# Designing a minibinder against a serralysin C-terminal domain protein

An arginine on one of the target's strands is the site's most distinctive residue: its backbone pairs with a binder strand while its side chain meets acidic and aromatic groups. The target is a peptidase M10 serralysin C-terminal domain-containing protein from Alphaproteobacteria, possibly just one domain of it.

Target sequence: MTGTFDGLAGFDRLDIRLGQLTTAVIMSGSVGDGATASLNGTLVFRNIESVNILTGTGNDRLFGGSAGDFFFTGLGDDTVSGNGGNDLLDLGQGNNLASGGAGADRFVLSSGGYSTITDFSASEGDRLQFFFDVVDVTSADAFATGMYRIVDTAAGAVVQIDQDGAIGGFSYQSIALLSGVAAADVGADLFV

Starting 64-residue minibinder: QTIKLEPNSIYILDFDEKTNTLTLRKMTLPAGKDPTPEERLKDLRKVFPEYFDENGRRSRVFSL

Predicted complex (target, then binder):
């Protein structure tokens, strides 16, 4: 995949659809005004302030700039950094590594995935999201019924789900590690 | 060659693996500001329809 794009002046957004790829998407450089970035060294863009990138099954390495960005990396063991801005990070399934950076970031979690979030900060407005199979479940109800459980570990707070809650048959599945965060600090107000 | 984009614009890059082609198209709506998360989610239906299932919820196909 080859191309060179220049946003020139102004605020430009580049939305990149790579959902059919089965190989890694490796981003290099930096995103923003006066900056140049590339995907796999062959898709090159500069003077782009915001990106929305959707990838497939490869083990990806992606990052944003100082404005809000969106990343959905699907399957694979992905590494994503939002950097600045209010970012939306959905790394899907697999063993993922995520950093929101500065700003109020949203991390979408998945059953069958395990995302390590290295810098989760409630005070910066960071939030978690999980889409239960049952629609319209509030975060307060999910906690009250045992659909969420937060467990302390040496590395931080582990977010666990049980889609049936207190109803038998399912067991808890770990879906995220919030590095350096205490479980007592992870309440329903952090889930959107 | 370098393709120069109009300022304050949203562009979509679509890669077709079968043909090994990269297609560029401009959105009809201008950019010009950093969208909120809610505004970004609304745009996702237009740009990344594959992110949603047939019921308009987040697709499990990309979560497998």
């Amino acid at each position: 995949m080859t191309g060179t794009f220049d946003g020139l002046a102004g605020f430009d957004r580049l939305d990149i659809r790579l959902g059919q790829l089965t190989t890694a998407v490796i981003m290099s450089g930096s995103v923003g005004d006066g900056a140049t970035a590339s995907l796999n060294g062959t898709l090159v863009f500069r003077n782009i302030e915001s990106v929305n990138i959707l990838t497939g099954t490869g083990n990806d390495r992606l990052f944003g700039g100082s404005a809000g960005d969106f990343f959905f990396t699907g399957l694979g063991d992905d590494t994503v950094s939002g950097n600045g801005g209010n970012d939306l990070l959905d790394l899907g399934q697999g063993n993922n590594l995520a950093s929101g950076g500065a700003g109020a970031d949203r991390f979408v979690l998945s059953s069958g995935g395990y995302s390590t979030i290295t810098d989760f900060s409630a005070s910066e407005g960071d939030r978690l999201q999980f889409f239960f199979d049952v629609v319209d479940v509030t975060s307060a109800d999910a906690f009250a019924t045992g659909m969420y459980r937060i467990v302390d570990t040496a590395a931080g707070a582990v977010v666990q789900i049980d889609q049936d809650g207190a109803i038998g048959g399912f067991s808890y599945q770990s879906i995220a590690l919030l590095s350096g965060v205490a479980a007592a600090d992870v309440g329903a107000d952090l889930f959107v | 060659q370098t393709i120069k984009l109009e300022p304050n614009s949203i562009y979509i890059l679509d890669f077709d693996e079968k043909t090994n082609t990269l297609t560029l198209r401009k959105m009809t709506l201008p950019a010009g500001k950093d969208p909120t998360p809610e505004e970004r989610l609304k745009d996702l239906r237009k740009v990344f329809p594959e992110y949603f299932d047939e019921n308009g919820r987040r697709s499990r196909v990309f979560s497998l």

Nothing here is measured experimentally; all structures and binding effects are computational predictions.

The binder's first strand runs alongside target Arg13 to Arg17, while its helix and trailing loop cover a face that includes target Leu54, Phe70 and Phe72. Each variant is made from, and compared with, the parent sequence, meaning the best design so far. Mutations always refer to the binder.

## 1. Glu50→Asp and Phe62→Tyr

This variant is about as good a predicted binder as the parent sequence, which stays. The shorter Asp50 loses the salt bridge to target Arg17 and the contact with target Leu54, while Tyr62 rests against target Phe72 as phenylalanine did. That salt bridge may be dispensable, though new contacts elsewhere could mask its loss.

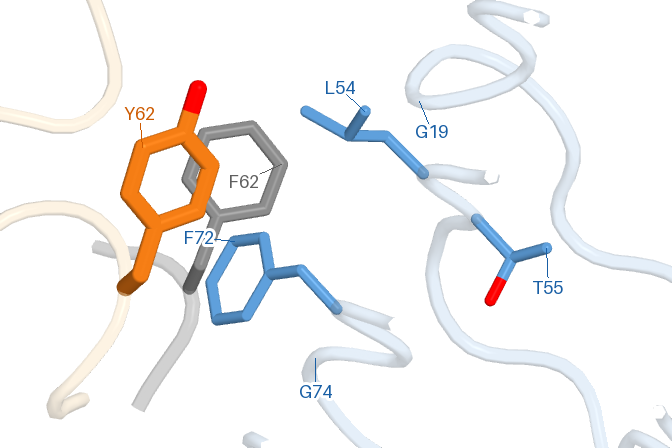
Phe62→Tyr, with the old side chain gray, the new one orange, and target residues including Leu54, Phe72 and Gly74 blue. In every panel, a dashed line is a polar contact in that particular model; the text counts only contacts that most of the models share.

## 2. Glu6→Asn and Arg58→Lys

The result is a poorer predicted binder. Binder position 6 only grazes target Asp12 either way. In the trailing loop, Lys58 keeps the salt bridge to target Asp90 and the hydrogen bond to target Ser110, but trades target Val108 for Phe72. Such modest changes do not clearly explain the decline.

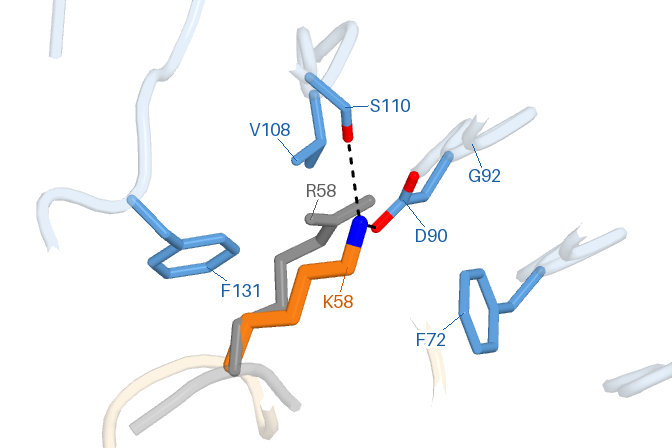
Arg58→Lys among target Phe72, Asp90, Val108, Ser110 and Phe131.

## 3. Asp34→Gln and Val47→Asp

Together these make a far poorer predicted binder. Loop residue 34 exchanges a hydrogen bond to the backbone of target Gly68 for contact with target Phe11. In the helix, Asp47 gains a salt bridge to target Arg17 but loses valine's contact with target Asp15. Placing a carboxylate near that acidic residue may be costly, as may the loss of binder Asp43's salt bridge to target Arg13.

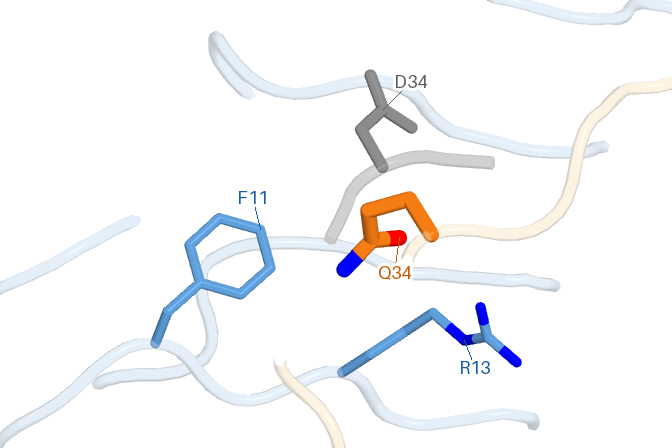
Asp34→Gln near target Phe11 and Arg13, with the old binder overlaid on the new pose.

## 4. Ile12→Asn and Leu64→Tyr

Predicted binding is essentially unchanged, and neither mutation is kept. On the first strand, Ile12 lay against target Arg17, which Asn12 only brushes. At the binder's C-terminus, neither leucine nor tyrosine finds a lasting partner. Position 12 seems able to tolerate a polar side chain.

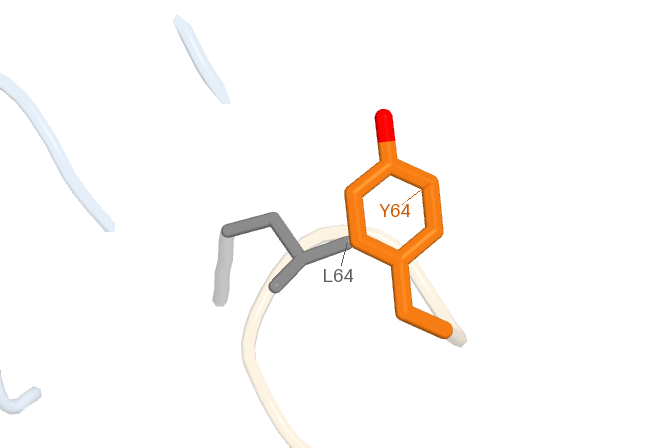
Leu64→Tyr, with the old binder overlaid on the new pose and no target residue near enough to draw.

## 5. Asn20→His and Leu22→Ile

This pair on the second strand gives a poorer predicted binder. Leu22 sat against target Phe5 and Leu43, whereas Ile22 meets target Met1 and Thr2 instead. His20 loses only a faint contact with target Met1. Leucine's shape plausibly suits the hydrophobic patch better than a β-branched isomer, although the mutations are not separated.

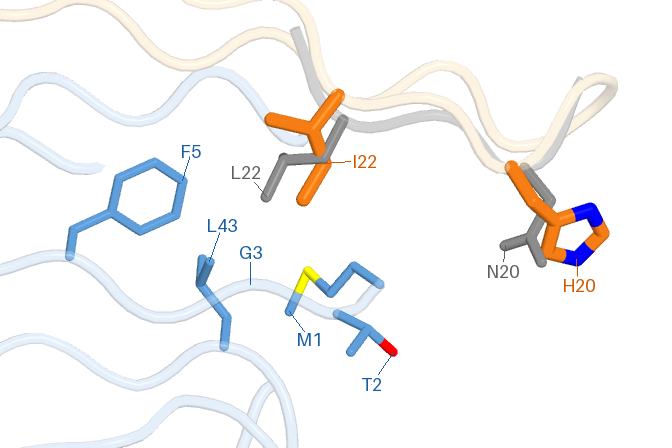
Leu22→Ile and Asn20→His beside target Met1, Thr2, Phe5 and Leu43.

## 6. Asn8→Val, Ile12→Tyr, Arg58→His and Arg60→Asn

The variant is a much poorer predicted binder and cannot be placed reliably on the target. In the parent sequence, Asn8 hydrogen-bonds to the backbone of target Phe11, Ile12 touches target Arg17, and Arg58 and Arg60 pair with target Asp90 and Asp133, respectively. Removing those positive charges is a reasonable suspect, but there are no dependable new contacts to check.

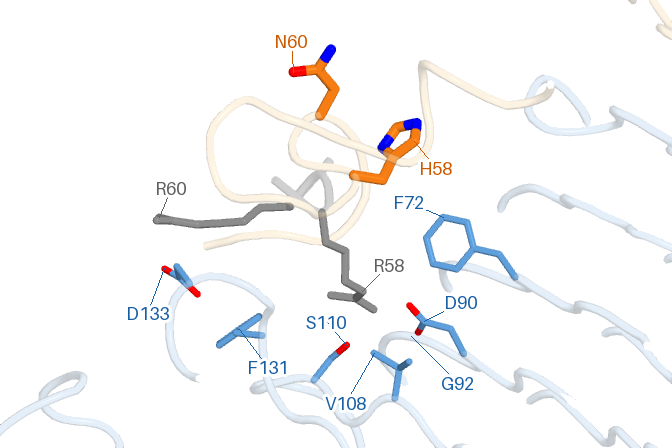
Arg58→His and Arg60→Asn with target Asp90, Ser110, Phe131 and Asp133.

## 7. Leu13→Glu and Asn20→Leu

A poorer predicted binder results. Leu13 nestled among target Phe5, Leu14, Ile16 and Leu43, its backbone paired with target Asp15 and Arg17. Glu13 holds none of these contacts, and binder Phe15 also loses its backbone bond to target Arg17. A charge probably cannot settle into this greasy patch, which loosens the strand pairing despite Leu20's new contact with target Leu18.

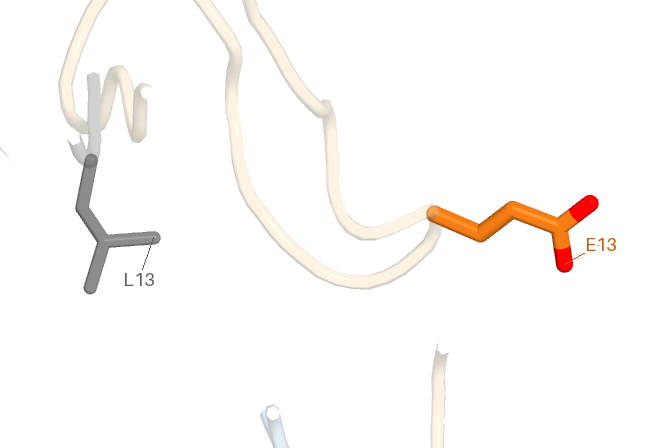
Leu13→Glu, with the old binder superimposed on the new pose and no target residue within drawing distance.

## 8. Ile3→Val and Lys33→Pro

This variant is a better predicted binder and becomes the parent sequence. Val3 preserves isoleucine's backbone bonds to target Thr4 and Asp6 and its contact with target Phe5. Where Lys33 only skimmed target Phe11, Pro33 sits against the ring and adds a backbone hydrogen bond with target Gly68. Proline may also stiffen its loop, making it the likelier contributor, though neither mutation is tested alone.

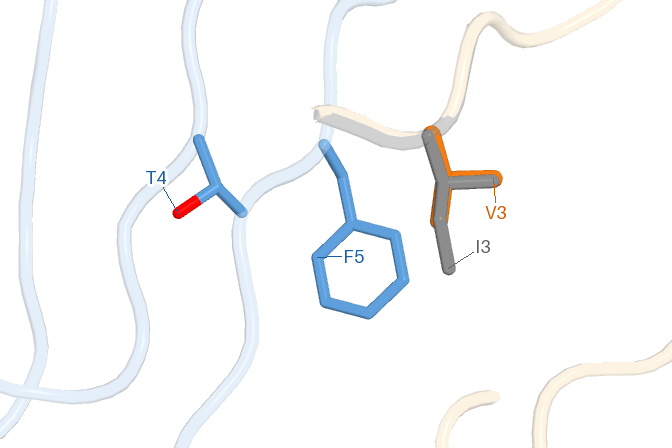
Ile3→Val next to target Thr4 and Phe5.

## 9. Asp34→Gly, Phe48→Ala, Glu50→Asp and Phe62→Tyr

These yield a far poorer predicted binder. Just past the helix, Phe48 spanned target Asp15 to Arg17, Asn52 to Leu54, and Phe70; Ala48 reaches only Leu54. Gly34 loses hydrogen bonds to target Gly68 and Asn86, Asp50 loses the salt bridge to target Arg17, and Tyr62 retains only target Phe72. The last two mutations were tolerated in variant 1, on the earlier parent sequence, so suspicion falls on positions 48 and 34.

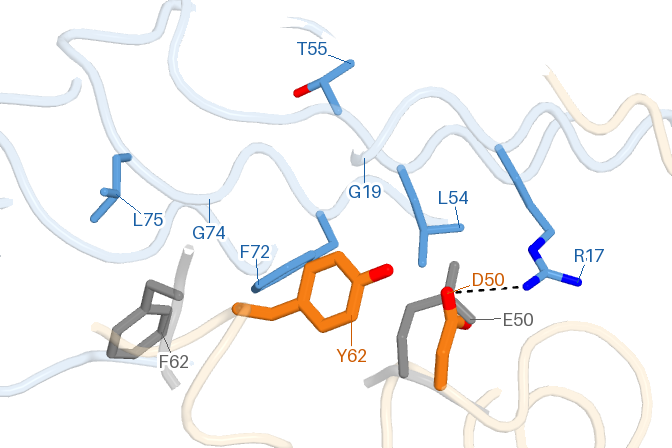
Phe62→Tyr and Glu50→Asp with target Arg17, Leu54, Phe72 and Leu75.

## 10. Gln1→Phe, Asp14→Thr, Arg40→Gln and Tyr51→Leu

The combination is a much poorer predicted binder. Phe1 adds contacts along target Thr2 to Thr4, but Thr14 gives up the strand's salt bridge to target Arg17, and Gln40 in the helix drops hydrogen bonds to the backbone of target Asp69 and Asn86. Leu51 still touches target Phe70 and Phe72 but has no hydroxyl for target Asp90. The added packing apparently cannot replace these polar links.

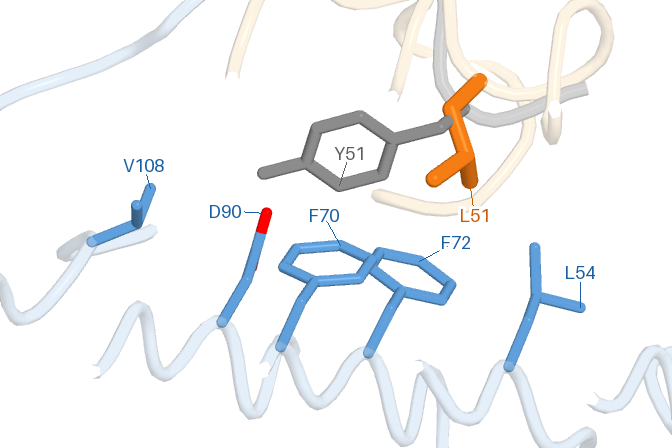
Tyr51→Leu among target Leu54, Phe70, Phe72 and Asp90.

## 11. Thr2→Tyr, Glu17→Thr, Pro37→Asn and Phe48→Asp

As a predicted binder, this variant is far poorer than the parent sequence. Tyr2, Thr17 and Asn37 gain hydrogen bonds to target Asp6, Gln20 and Asn86, respectively. Asp48, however, replaces the ring's broad footprint with just a salt bridge to target Arg17. As with alanine, the lost packing probably matters, and a charge pair seems no substitute.

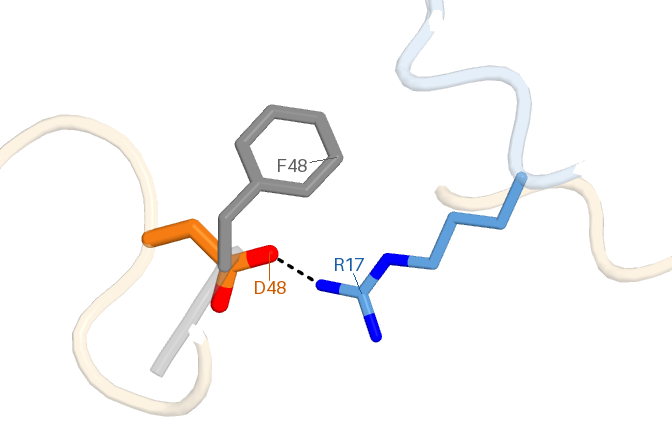
Phe48→Asp beside target Arg17, with the old binder overlaid on the new pose.

## 12. Val3→Ile, Glu6→Ser, Arg40→Lys and Phe48→Tyr

Here too the outcome is a much poorer predicted binder. Binder positions 3 and 6 keep their contacts, while Lys40 bonds to the backbone of target Gly68 instead of Asp69 and Asn86. Tyr48 retains most of phenylalanine's neighbours and adds hydrogen bonds to the backbone of target Ile16 and Asn52. The contacts do not account for so large a drop; burying a hydroxyl or losing arginine's geometry might contribute.

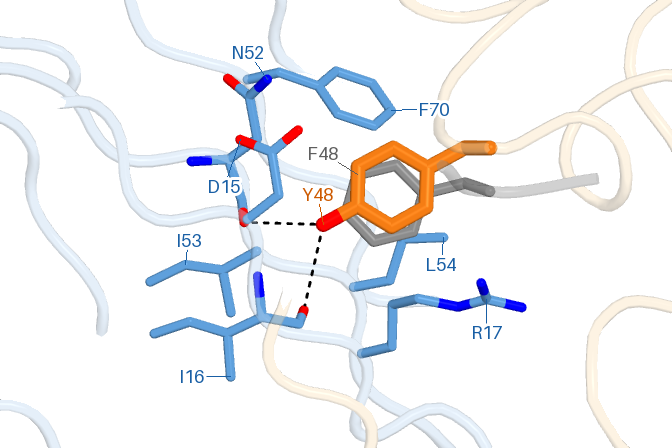
Phe48→Tyr amid target Ile16, Arg17, Asn52, Leu54 and Phe70.

## 13. Tyr11→Met, Asp16→Glu, Phe48→Val and Glu50→Lys

This set produces a far poorer predicted binder, with no trustworthy bound arrangement. In the parent sequence, Tyr11 pairs with target Arg13 and Asp15 through its backbone, and Asp16 hardly reaches target Gln20. The other mutations look more damaging: valine probably underfills the space left by Phe48, and Lys50 puts a positive charge where glutamate paired with target Arg17.

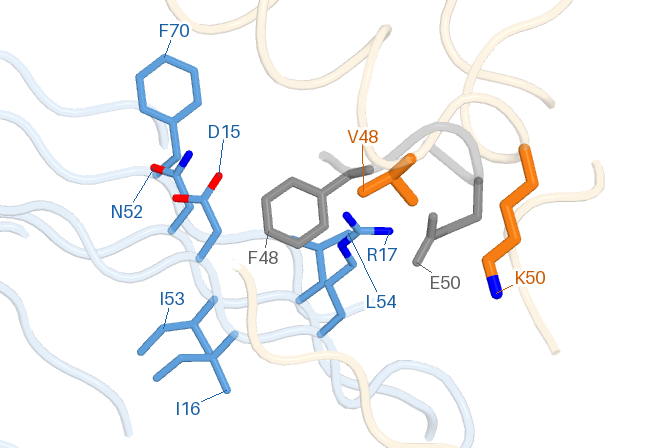
Phe48→Val and Glu50→Lys with target Asp15, Arg17, Leu54 and Phe70.

## 14. Thr2→Leu and Ser9→Asn

The pair makes a poorer predicted binder. Leu2 touches target Thr4 as threonine did. At the start of the first strand, Asn9 keeps its backbone pairing with target Arg13 but loses the bonds to target Phe11 and Asp12. A small side chain may help this stretch of backbone lie close to the target.

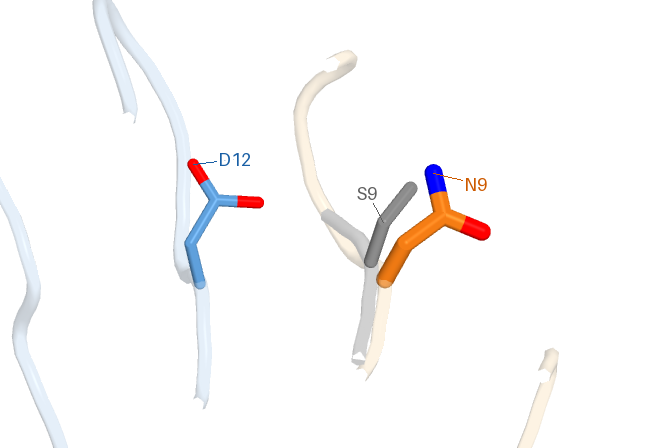
Ser9→Asn near target Asp12.

## 15. Ile10→Val, Ile12→Gln, Glu38→Ala and Leu64→Phe

The variant is a better predicted binder, and all four mutations enter the parent sequence. Val10 and Gln12 maintain the strand's contacts with target Arg13 and Arg17, and helix position 38 has no stable partner before or after. Leu64 reached only target Gly19, whereas Phe64 also meets target Leu54 and Phe72. Extra hydrophobic coverage is an appealing explanation, but it is not isolated, and tyrosine found no such seat in variant 4's different background.

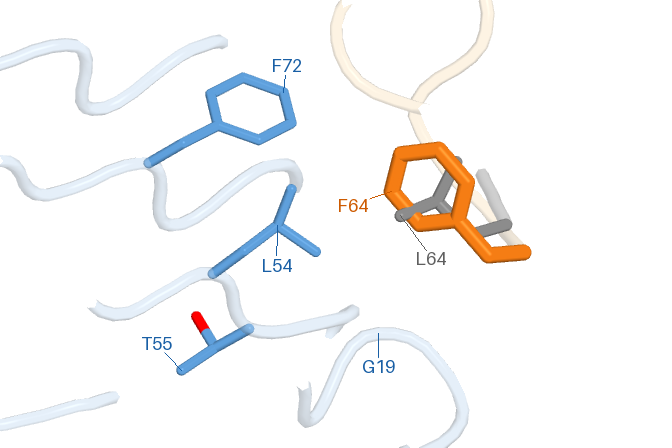
Leu64→Phe with target Gly19, Leu54, Thr55 and Phe72.

## 16. Leu5→Val, Phe15→Tyr, Asp34→Glu and Tyr51→Phe

These give a far poorer predicted binder whose position on the target is uncertain. In the parent sequence, Leu5 lies along target Phe5 to Gly7, Phe15 sits among target Met1, Leu18 and Leu21, Asp34 bonds to target Gly68 and Asn86, and Tyr51 bonds to target Asp90. Each mutation looks conservative, yet together they alter side-chain reach, add a hydroxyl in hydrophobic surroundings and remove one that had a partner. Which matters most is unresolved.

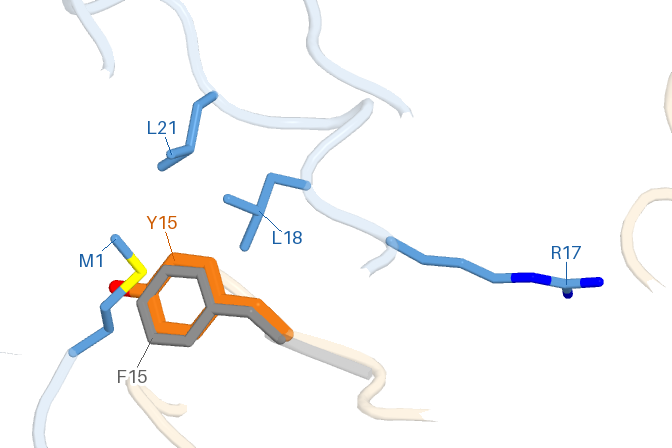
Phe15→Tyr beside target Met1, Arg17, Leu18 and Leu21.

## The final design and what the target wants

The best design is variant 15, a far better predicted binder than the start, with a confidently modelled interface. It carries Ile3→Val, Ile10→Val, Ile12→Gln, Lys33→Pro, Glu38→Ala and Leu64→Phe.

Final sequence: QTVKLEPNSVYQLDFDEKTNTLTLRKMTLPAGPDPTPAERLKDLRKVFPEYFDENGRRSRVFSF

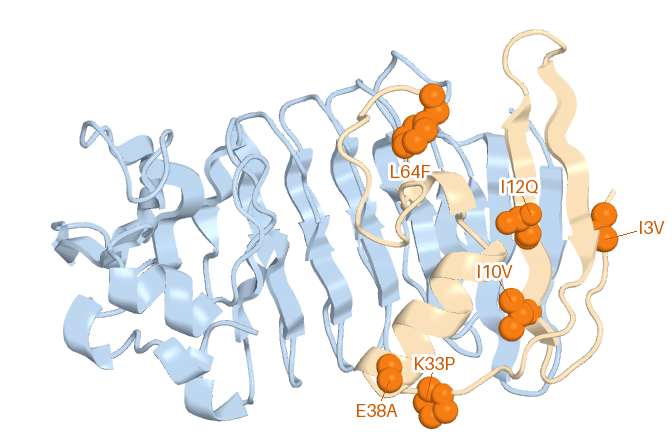
The whole final complex, with the target pale blue, the binder pale orange, and side chains that differ from the start as orange spheres.

Because mutations always came in groups, preferences at single positions are inferences. The predictions favor a binder strand paired with target Arg13 to Arg17, beginning with a small Ser9. Binder Leu13 and Leu22 cover target Phe5 and Leu43, and binder Phe15 meets target Leu18 and Leu21.

Across target Leu54, Phe70 and Phe72, they favor aromatic binder residues: Phe48 above all, joined by Tyr51, Phe62 and Phe64. Around these, binder Pro33 suits target Phe11, binder Asp34 and Arg40 hydrogen-bond to the target backbone, and binder Asp14, Asp43 and Arg58 complement target Arg17, Arg13 and Asp90, respectively.

The predictions disfavor variants that replace binder Phe48, put an acid at binder position 13 or 47, or remove several polar links at once, even when new contacts appear elsewhere.